# Fitting a minibinder to CheC

How does a small protein grip a surface that mixes greasy side chains, small polar groups and charges? Burying carbon is generally favorable, but every polar group taken out of water needs a new partner. That is the problem posed by our target, the chemotaxis protein CheC from Petrotogaceae.

Target sequence: MPENEDRILNQSELDSLLGGLNNTDDPKESEEPSTVDEKLDALLDMIGEIANITMGSGATTLSTLLRRKIEIQYPQTDIIKFKNIITNFEGENVVVTVEYKKGLYGLNTLVLPLNLTNIIADLMLGKDLENIEERELDDISLSAVSEAMNQMMGTASTALSDFLKTNIDISPPSSRVVNFSEANIEFPPIETDKEAYVISIKFNVKINGIAETTFWQFIPMKFAQKIRELVEKTFGKTTEDEESSKNSNTQKRSNSNVIKEKKVKVQPVEFGEFEKKEEPISPNIDLSKLELLLDVPLELKVELGSTKLNLREILELHEGSMIQLNKLAGEPLDIYANGRLIARGEVVVIDENFGIRVTEIVSLRERMKTLK

Starting minibinder, 73 residues: MKKLKITESYTVSIYAESDERTGDISLTFKTEKAAEIFKKEARKVIYELYKGDKGELIVEIRIKKTITIKVVN

Predicted complex (target, then binder):
């Protein structure tokens, strides 16, 4: 008789909630995916995360070059046949080809719609756009786009190298205009077999005040599998001889860490093994089981605020220095349980001690109570 | 029987400023670990890009967690 409850958590969702509240270890799931579809989904999830990190690093460079706010949502990853790439595009686009020559091997491509490349070109050339229209790229504009792409992809490949802890080298990227409405289009040969599969990574990009648009990245399946292999080599060995807690030197507090926003604790670097809420095991869970979890004691921490200081300012800190935080007086403070944001509140005084009056709750439990 | 689909996302917002230029980027990740890795990589990128600029380099970095709950069939 689940009268007012149609919110039944499966075991995976419950474990995710409890894991975040109780400890920071990796998920306790030791089993592999049981089917090919699950292994494929795990690969796509890992590739999406890595592409987002590396492309995000490249986009950081791009944001500086363009002097505009760039927002990127988590990418959509899919598998498609190589021959089908061409049918997904119309008209002129800029195709950027990147050859990986060391550490990873193969051709990757980016496909940038013309409107995005027009924006990039104009901003690179110092124009402030009030209106955005698609136009053909002249030679100067294409050169500007090519320079921006060279810098972005150089940064992205360095970030990938740092992440995989592998020396990665690329040829200088090449950028050219391709009209996908013409007959006999030759897409860069990232695969030799037209029936082979590639990974499609679609990024949604907002350039603040100017446009919302998309661009795509395509990578060969073998390239993605090599990335998975390197990830497992680099991060899958957390026990035996790399056990260096003795060597890690807890003394490694650098000057750059003196005044920073307070964030969750350091977590092990591991990709691809996060809670997947899309494939929950669907046990029926009633409210009485959730009540047992309510008595688990949790440590709450409150962040008063953060600030930004350059290196010189940090080195000049001394006893008695005053630091202004980024929180406005009266602005709600963040309340964390086991490193997770669960609520916001304001500072109060209770019996001559500091306290927090909760003003907003973001915990999963509160959302379930409001689902009707 | 209805099910709940719970998703988490982590948005990393980075603002950098020198006398010569600014950078402002926001990315959304599925995991906190990925967001923290991006934060570290982006800090390196900003340092390398701005280290020759005149003026002081100011960097602000924030990570925002969003939990979305959806009822599914």

All structures and binding outcomes here are computed, with no measured affinities behind them. Each candidate mutates the running best and is compared with it.

## 1. p.Lys30Glu

Binder Lys30, in a loop, rests against target Tyr74. Does p.Lys30Glu raise binding?

Result: It doesn't; predicted binding falls sharply, and no reliable placement on the target emerges. Glutamate may cover the ring less well, and nearby target Asp45 and Glu49 may repel it.

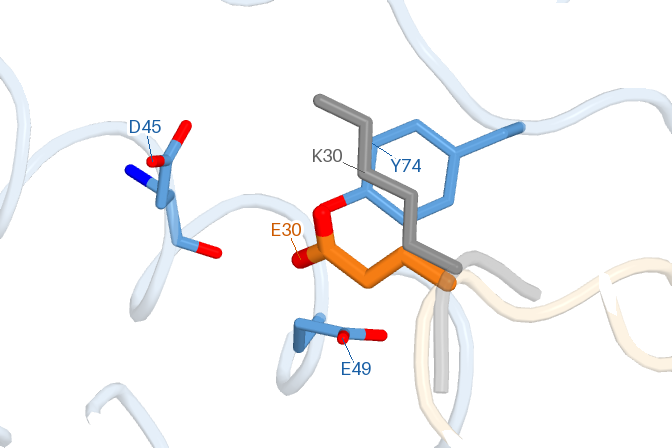
The p.Lys30Glu site, with the old side chain gray, the new one orange, and target Asp45, Glu49 and Tyr74 blue. Each close-up shows one of several predicted models, with close polar atoms joined by dashes; a bond that most other predictions lack is treated as absent in the text.

## 2. p.Phe38Leu/p.Tyr50Gln

On the binder's helix, Phe38 lies over target Gly56, while Tyr50 touches and hydrogen-bonds to target Thr64. Is p.Phe38Leu/p.Tyr50Gln an upgrade?

Result: No, a large predicted downgrade, without a convincing bound structure. Removing both rings probably costs packing against the target's helix, but neither mutation can be blamed separately.

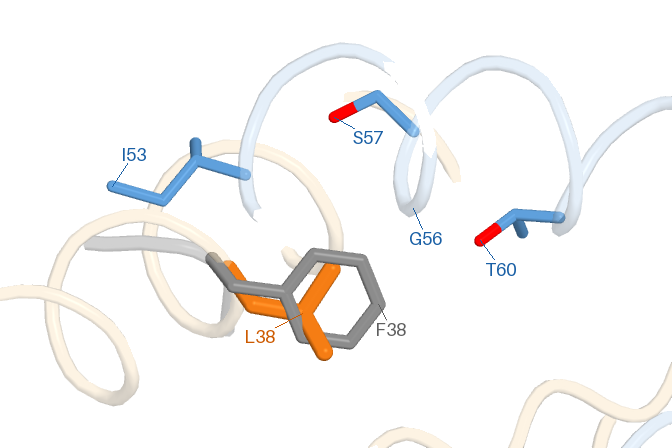
The p.Phe38Leu mutation overlaid on the earlier pose, with target Ile53, Gly56, Ser57 and Thr60.

## 3. p.Val45Tyr

Binder Val45, also on the helix, nestles against target Thr60 and Thr155. What happens to binding with p.Val45Tyr?

Result: Predicted binding decreases steeply, and the binder's position becomes uncertain. A space that suits compact valine likely has no room for a phenol ring.

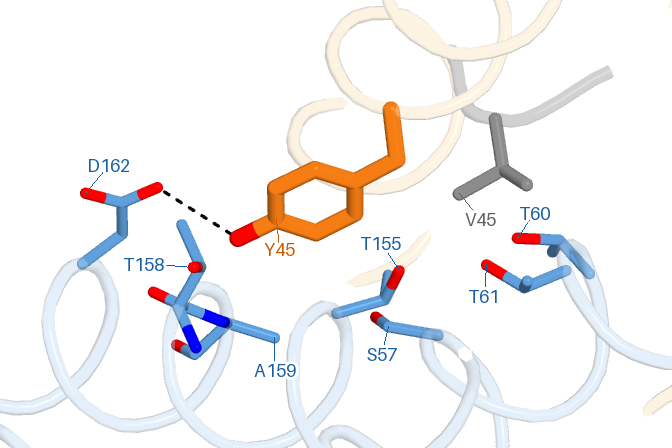
The p.Val45Tyr site among target residues including Thr60, Thr61, Thr155 and Ala159.

## 4. p.Leu27Glu

Leu27, on the binder's second strand, contacts target Asn52, Gly56 and Ile72. How does p.Leu27Glu affect recognition of the target?

Result: Predicted recognition suffers badly, with no dependable docking arrangement. The likely cost is burying a carboxylate where none of those neighbors can balance its charge.

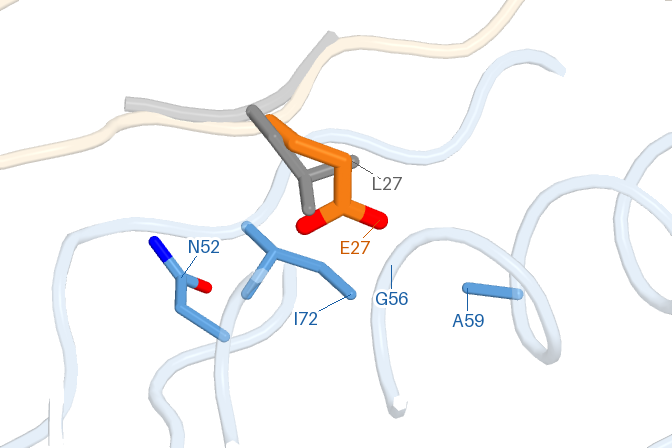
The p.Leu27Glu mutation overlaid on the earlier pose, with target Asn52, Gly56, Ala59 and Ile72.

## 5. p.Phe38Asn

Return to the binder's helix, where Phe38 covers target Gly56. Does the p.Phe38Asn variant bind more tightly than the running best?

Result: No; modelled binding is far weaker. The binder sits differently, and Asn38 only grazes target Ile53, Gly56 and Ser57. Glycine leaves a hollow on a helix, and a broad ring probably fills this one better than smaller side chains do. That reading also fits the leucine in candidate 2.

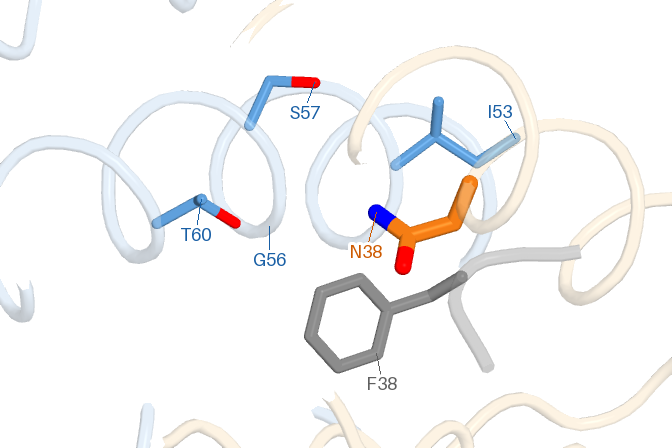
The p.Phe38Asn site with target Ile53, Gly56, Ser57 and Thr60.

## 6. p.Glu56Ser

Binder Glu56 occupies a loop and makes no lasting target contact. Would passing over p.Glu56Ser mean missing a better binder?

Result: No, it is predicted to bind about the same. The pose differs, but serine finds no steady partner either, suggesting that this side chain matters little. The starting design remains the running best.

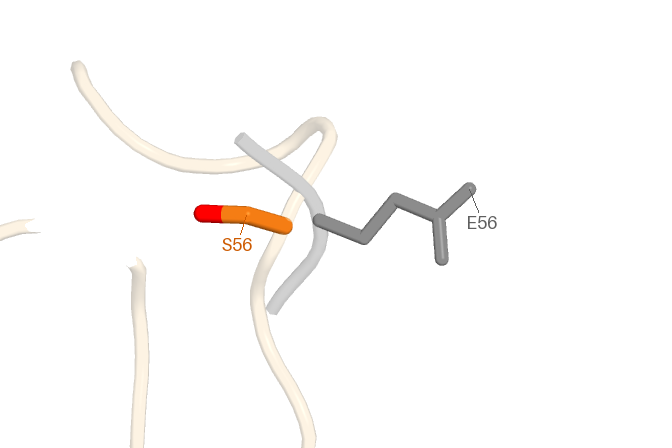
The p.Glu56Ser site, with no target residue near enough to draw.

## 7. p.Asp24Tyr

Asp24, on the binder's second strand, leans on target Lys69 and hydrogen-bonds through its backbone to target Ser63 and Ile70. Does p.Asp24Tyr raise binding?

Result: It doesn't; it lowers predicted binding greatly. Tyr24 keeps the same contacts in a different overall pose, so those contacts don't explain the loss. One possibility is that aspartate's negative charge is valuable beside the lysine.

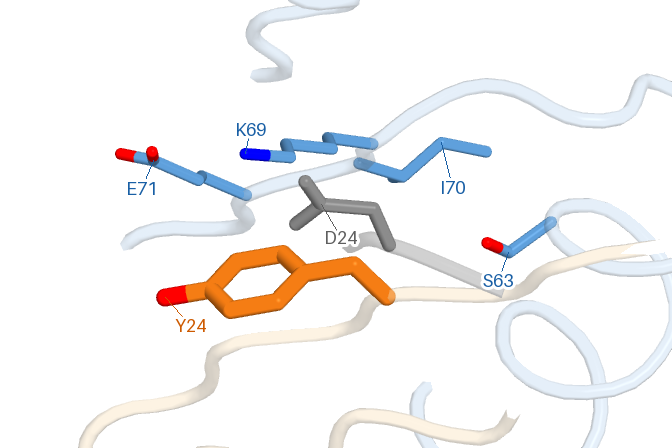
The p.Asp24Tyr site with target Ser63, Lys69, Ile70 and Glu71.

## 8. p.Lys5Gln/p.Arg43Leu

Neither Lys5, on the binder's first strand, nor Arg43, on its helix, touches the target consistently. Is p.Lys5Gln/p.Arg43Leu an upgrade?

Result: Yes, a predicted upgrade, and both mutations enter the running best. Neither new residue has a steady contact, but the binder shifts and its Val45 now reaches target Thr61. Less positive charge, or a greasier helix face, may favor this placement; we cannot tell which mutation is responsible.

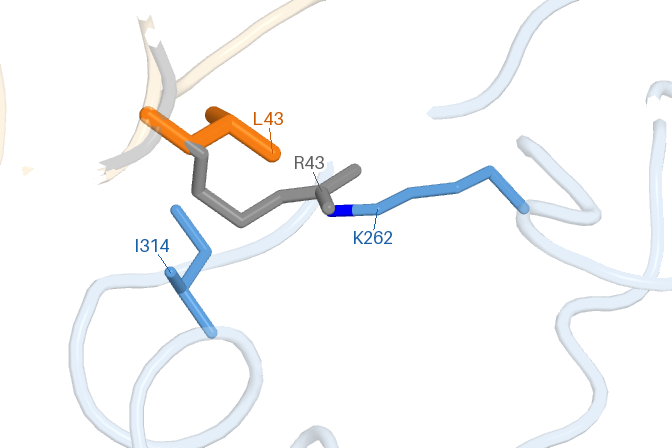
The p.Arg43Leu site in the new pose, with target Lys262 and Ile314.

## 9. p.Ile37Val/p.Leu49Tyr

Along the binder's helix, Ile37 meets target Ile53 and Phe163, and Leu49 meets target Thr61 and Thr64. What happens to binding with p.Ile37Val/p.Leu49Tyr?

Result: Computed binding decreases sharply. Val37 keeps both partners, while Tyr49 keeps Thr61, loses Thr64 and hydrogen-bonds to target Gln151. The pose shifts, bringing binder Arg62 against target Ser306. These additions may fail to repay a poorer fit at either mutated position.

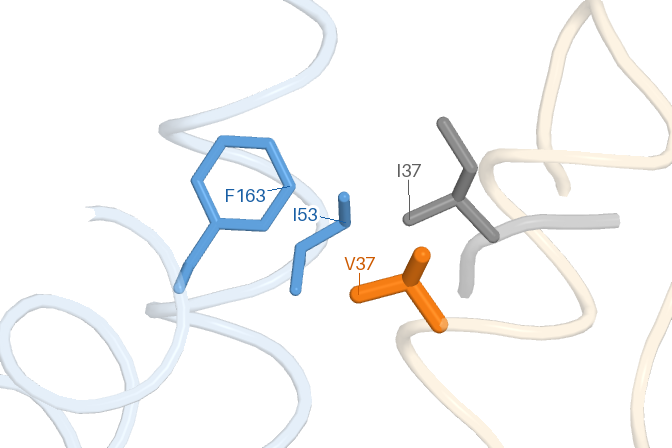
The p.Ile37Val site with target Ile53 and Phe163.

## 10. p.Ser26Lys/p.Ala42Glu

Ser26, on the binder's second strand, pairs its backbone with target Ile70 and Ile72 and touches Glu71. Ala42, on the binder's helix, just brushes target Ser57 and Thr60. How does p.Ser26Lys/p.Ala42Glu affect recognition?

Result: Predicted recognition suffers. Lys26 retains serine's contacts and adds target Lys69, and Glu42 hydrogen-bonds to Ser57 and Thr60. As the binder shifts, its Phe38 gains target Ile53, but its Ile25 loses target Ala59 and Ile70, and its Leu27 loses target Ile72. The new polar bonds seem to come at the expense of strand packing, and the neighboring lysines may repel.

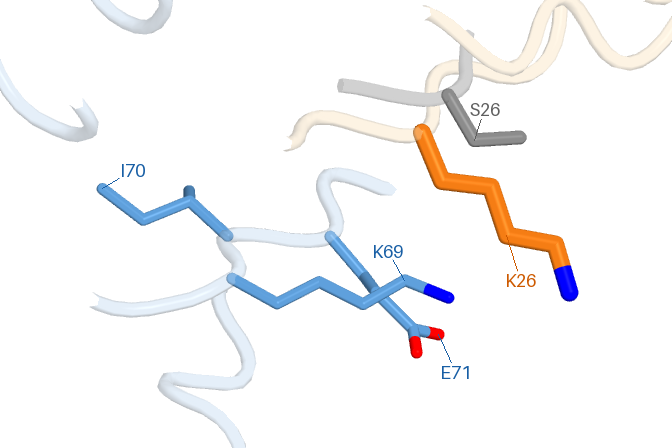
The p.Ser26Lys site in the new pose, with target Lys69, Ile70 and Glu71.

## 11. p.Ile25Tyr/p.Val59Trp

Ile25, on the binder's second strand, fits against target Ala59, Thr60 and Ile70. Val59, on its third strand, has no steady partner. Does p.Ile25Tyr/p.Val59Trp bind more tightly than the running best?

Result: No; binding is expected to be much weaker, and no trustworthy pose is found. Tyrosine plausibly overfills the isoleucine's niche, though the bulky tryptophan could also be responsible.

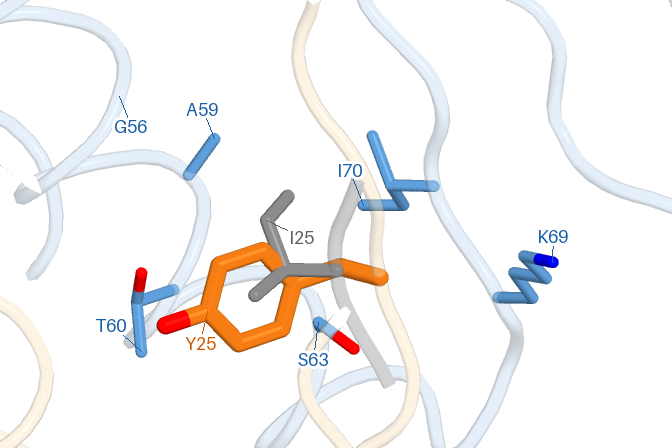
The p.Ile25Tyr mutation overlaid on the earlier pose, with target residues including Ala59, Thr60 and Ile70.

## 12. p.Phe29Gln/p.Glu60Leu

Phe29, on the binder's second strand, lies against target Asn52 and Ile53. In the running best, Glu60 on the third strand sits near the like charge of target Glu270. Would passing over p.Phe29Gln/p.Glu60Leu mean missing a better binder?

Result: No, predicted binding is about the same, and the pair is not kept. In a different pose, Gln29 touches only Asn52, and Leu60 has no steady contact. Lost packing and relieved repulsion might cancel, or both might be minor.

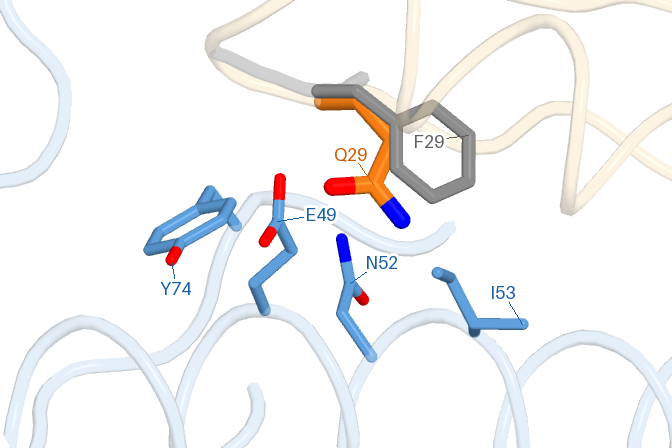
The p.Phe29Gln site in the new pose, with target Glu49, Asn52, Ile53 and Tyr74.

## 13. p.Ile63Val

Ile63, on the binder's third strand, makes no persistent target contact. Does p.Ile63Val raise binding?

Result: It does, by prediction, and joins the running best. Val63 forms backbone hydrogen bonds with target Leu304 and Gly305 and nestles against Leu304 and Leu325. In the shifted pose, binder Tyr10 meets target Leu304, binder Lys40 bonds to the backbone of target Ser321, and binder Leu43 meets target Leu309, although binder Ile25 loses target Thr60. Valine keeps the branching that suits a strand, and its smaller size may let the backbones approach and pair.

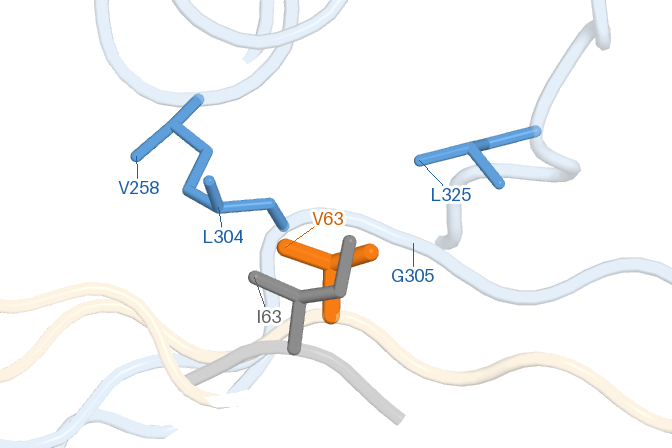
The p.Ile63Val site with target Val258, Leu304, Gly305 and Leu325.

## 14. p.Glu60Trp

Glu60, on the binder's third strand, now rests against target Lys308 and forms a salt bridge with it. Is p.Glu60Trp an upgrade?

Result: No, a predicted downgrade. Trp60 finds no steady partner, although the shifted pose returns binder Ile25 to target Thr60. Losing the salt bridge is the likely cost. That fits candidate 12, where the glutamate had no such bridge to lose.

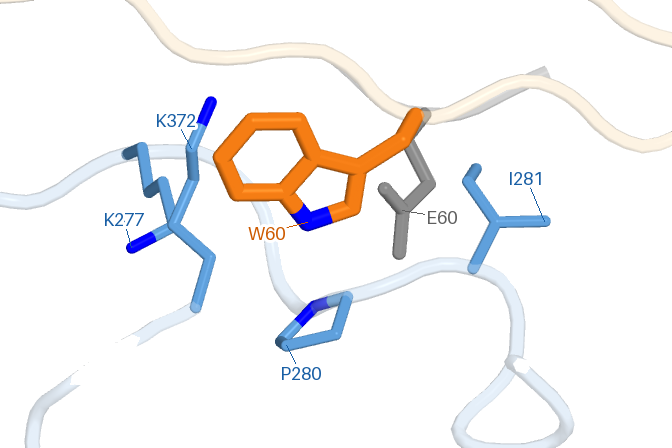
The p.Glu60Trp site in the new pose, with target Lys277, Pro280, Ile281 and Lys372.

## 15. p.Phe29Leu

Phe29, on the binder's second strand, still contacts target Asn52 and Ile53. What happens to binding with p.Phe29Leu?

Result: Predicted binding increases, and the mutation is kept. Leu29 only skims target Asn52, Ile53 and Tyr74. Binder Ile25 regains target Thr60, while binder Ala34 loses target Ile53. The contacts don't clearly explain the gain; a smaller nonpolar side chain may let the strand settle. Candidate 12 likewise suggests that the ring is dispensable.

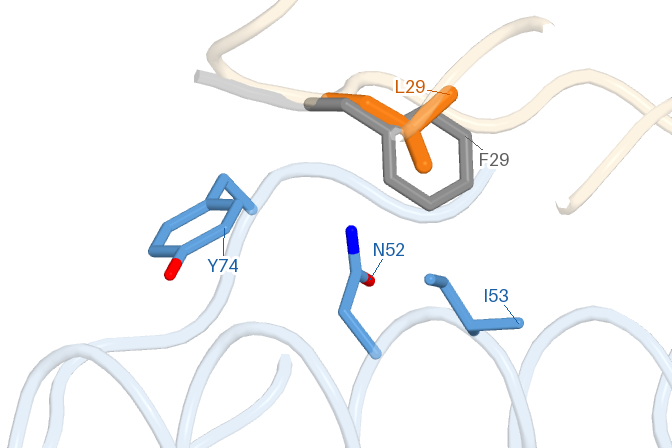
The p.Phe29Leu site with target Asn52, Ile53 and Tyr74.

## What does CheC want from a binder?

The overall best is candidate 15, carrying p.Lys5Gln/p.Phe29Leu/p.Arg43Leu/p.Ile63Val. It is predicted to bind far better than the start, with a confidently modelled interface.

Final sequence: MKKLQITESYTVSIYAESDERTGDISLTLKTEKAAEIFKKEALKVIYELYKGDKGELIVEIRVKKTITIKVVN

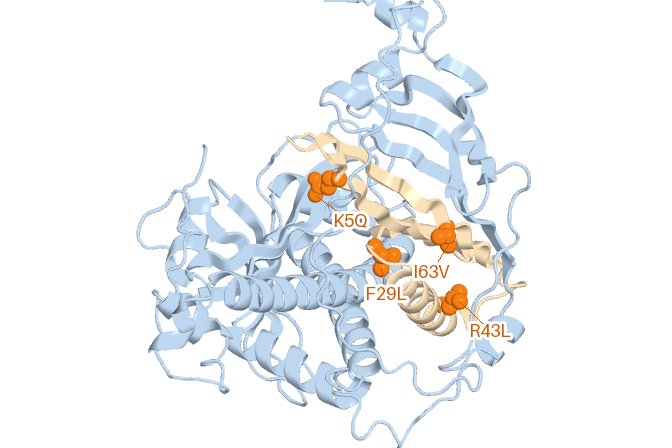
The final complex, with the target pale blue, the binder pale orange, and side chains that differ from the start as orange spheres.

The predictions favor backbone pairing at two sites. The binder's second strand pairs with target Ile70 and Ile72, supported by aliphatic side chains at binder positions 25, 27 and 29. Its third strand runs along target Leu298 to Leu309, with valine preferred to isoleucine at binder position 63.

On the binder's helix, they favor a broad ring at 38 over target Gly56 and a compact residue at 45 among the target's threonines. Binder Ile37, Leu43, Leu49 and Tyr50 extend the packing, though none is tested alone. The favored charges are binder Asp24 beside target Lys69, binder Lys30 by target Tyr74, and binder Glu60 opposite target Lys308.

The predictions argue against removing or reversing those charges, burying an acid at binder position 27, shrinking the side chain at 38, or forcing rings into snug sites. Added hydrogen bonds appear to be a poor trade when they disturb the packing around them.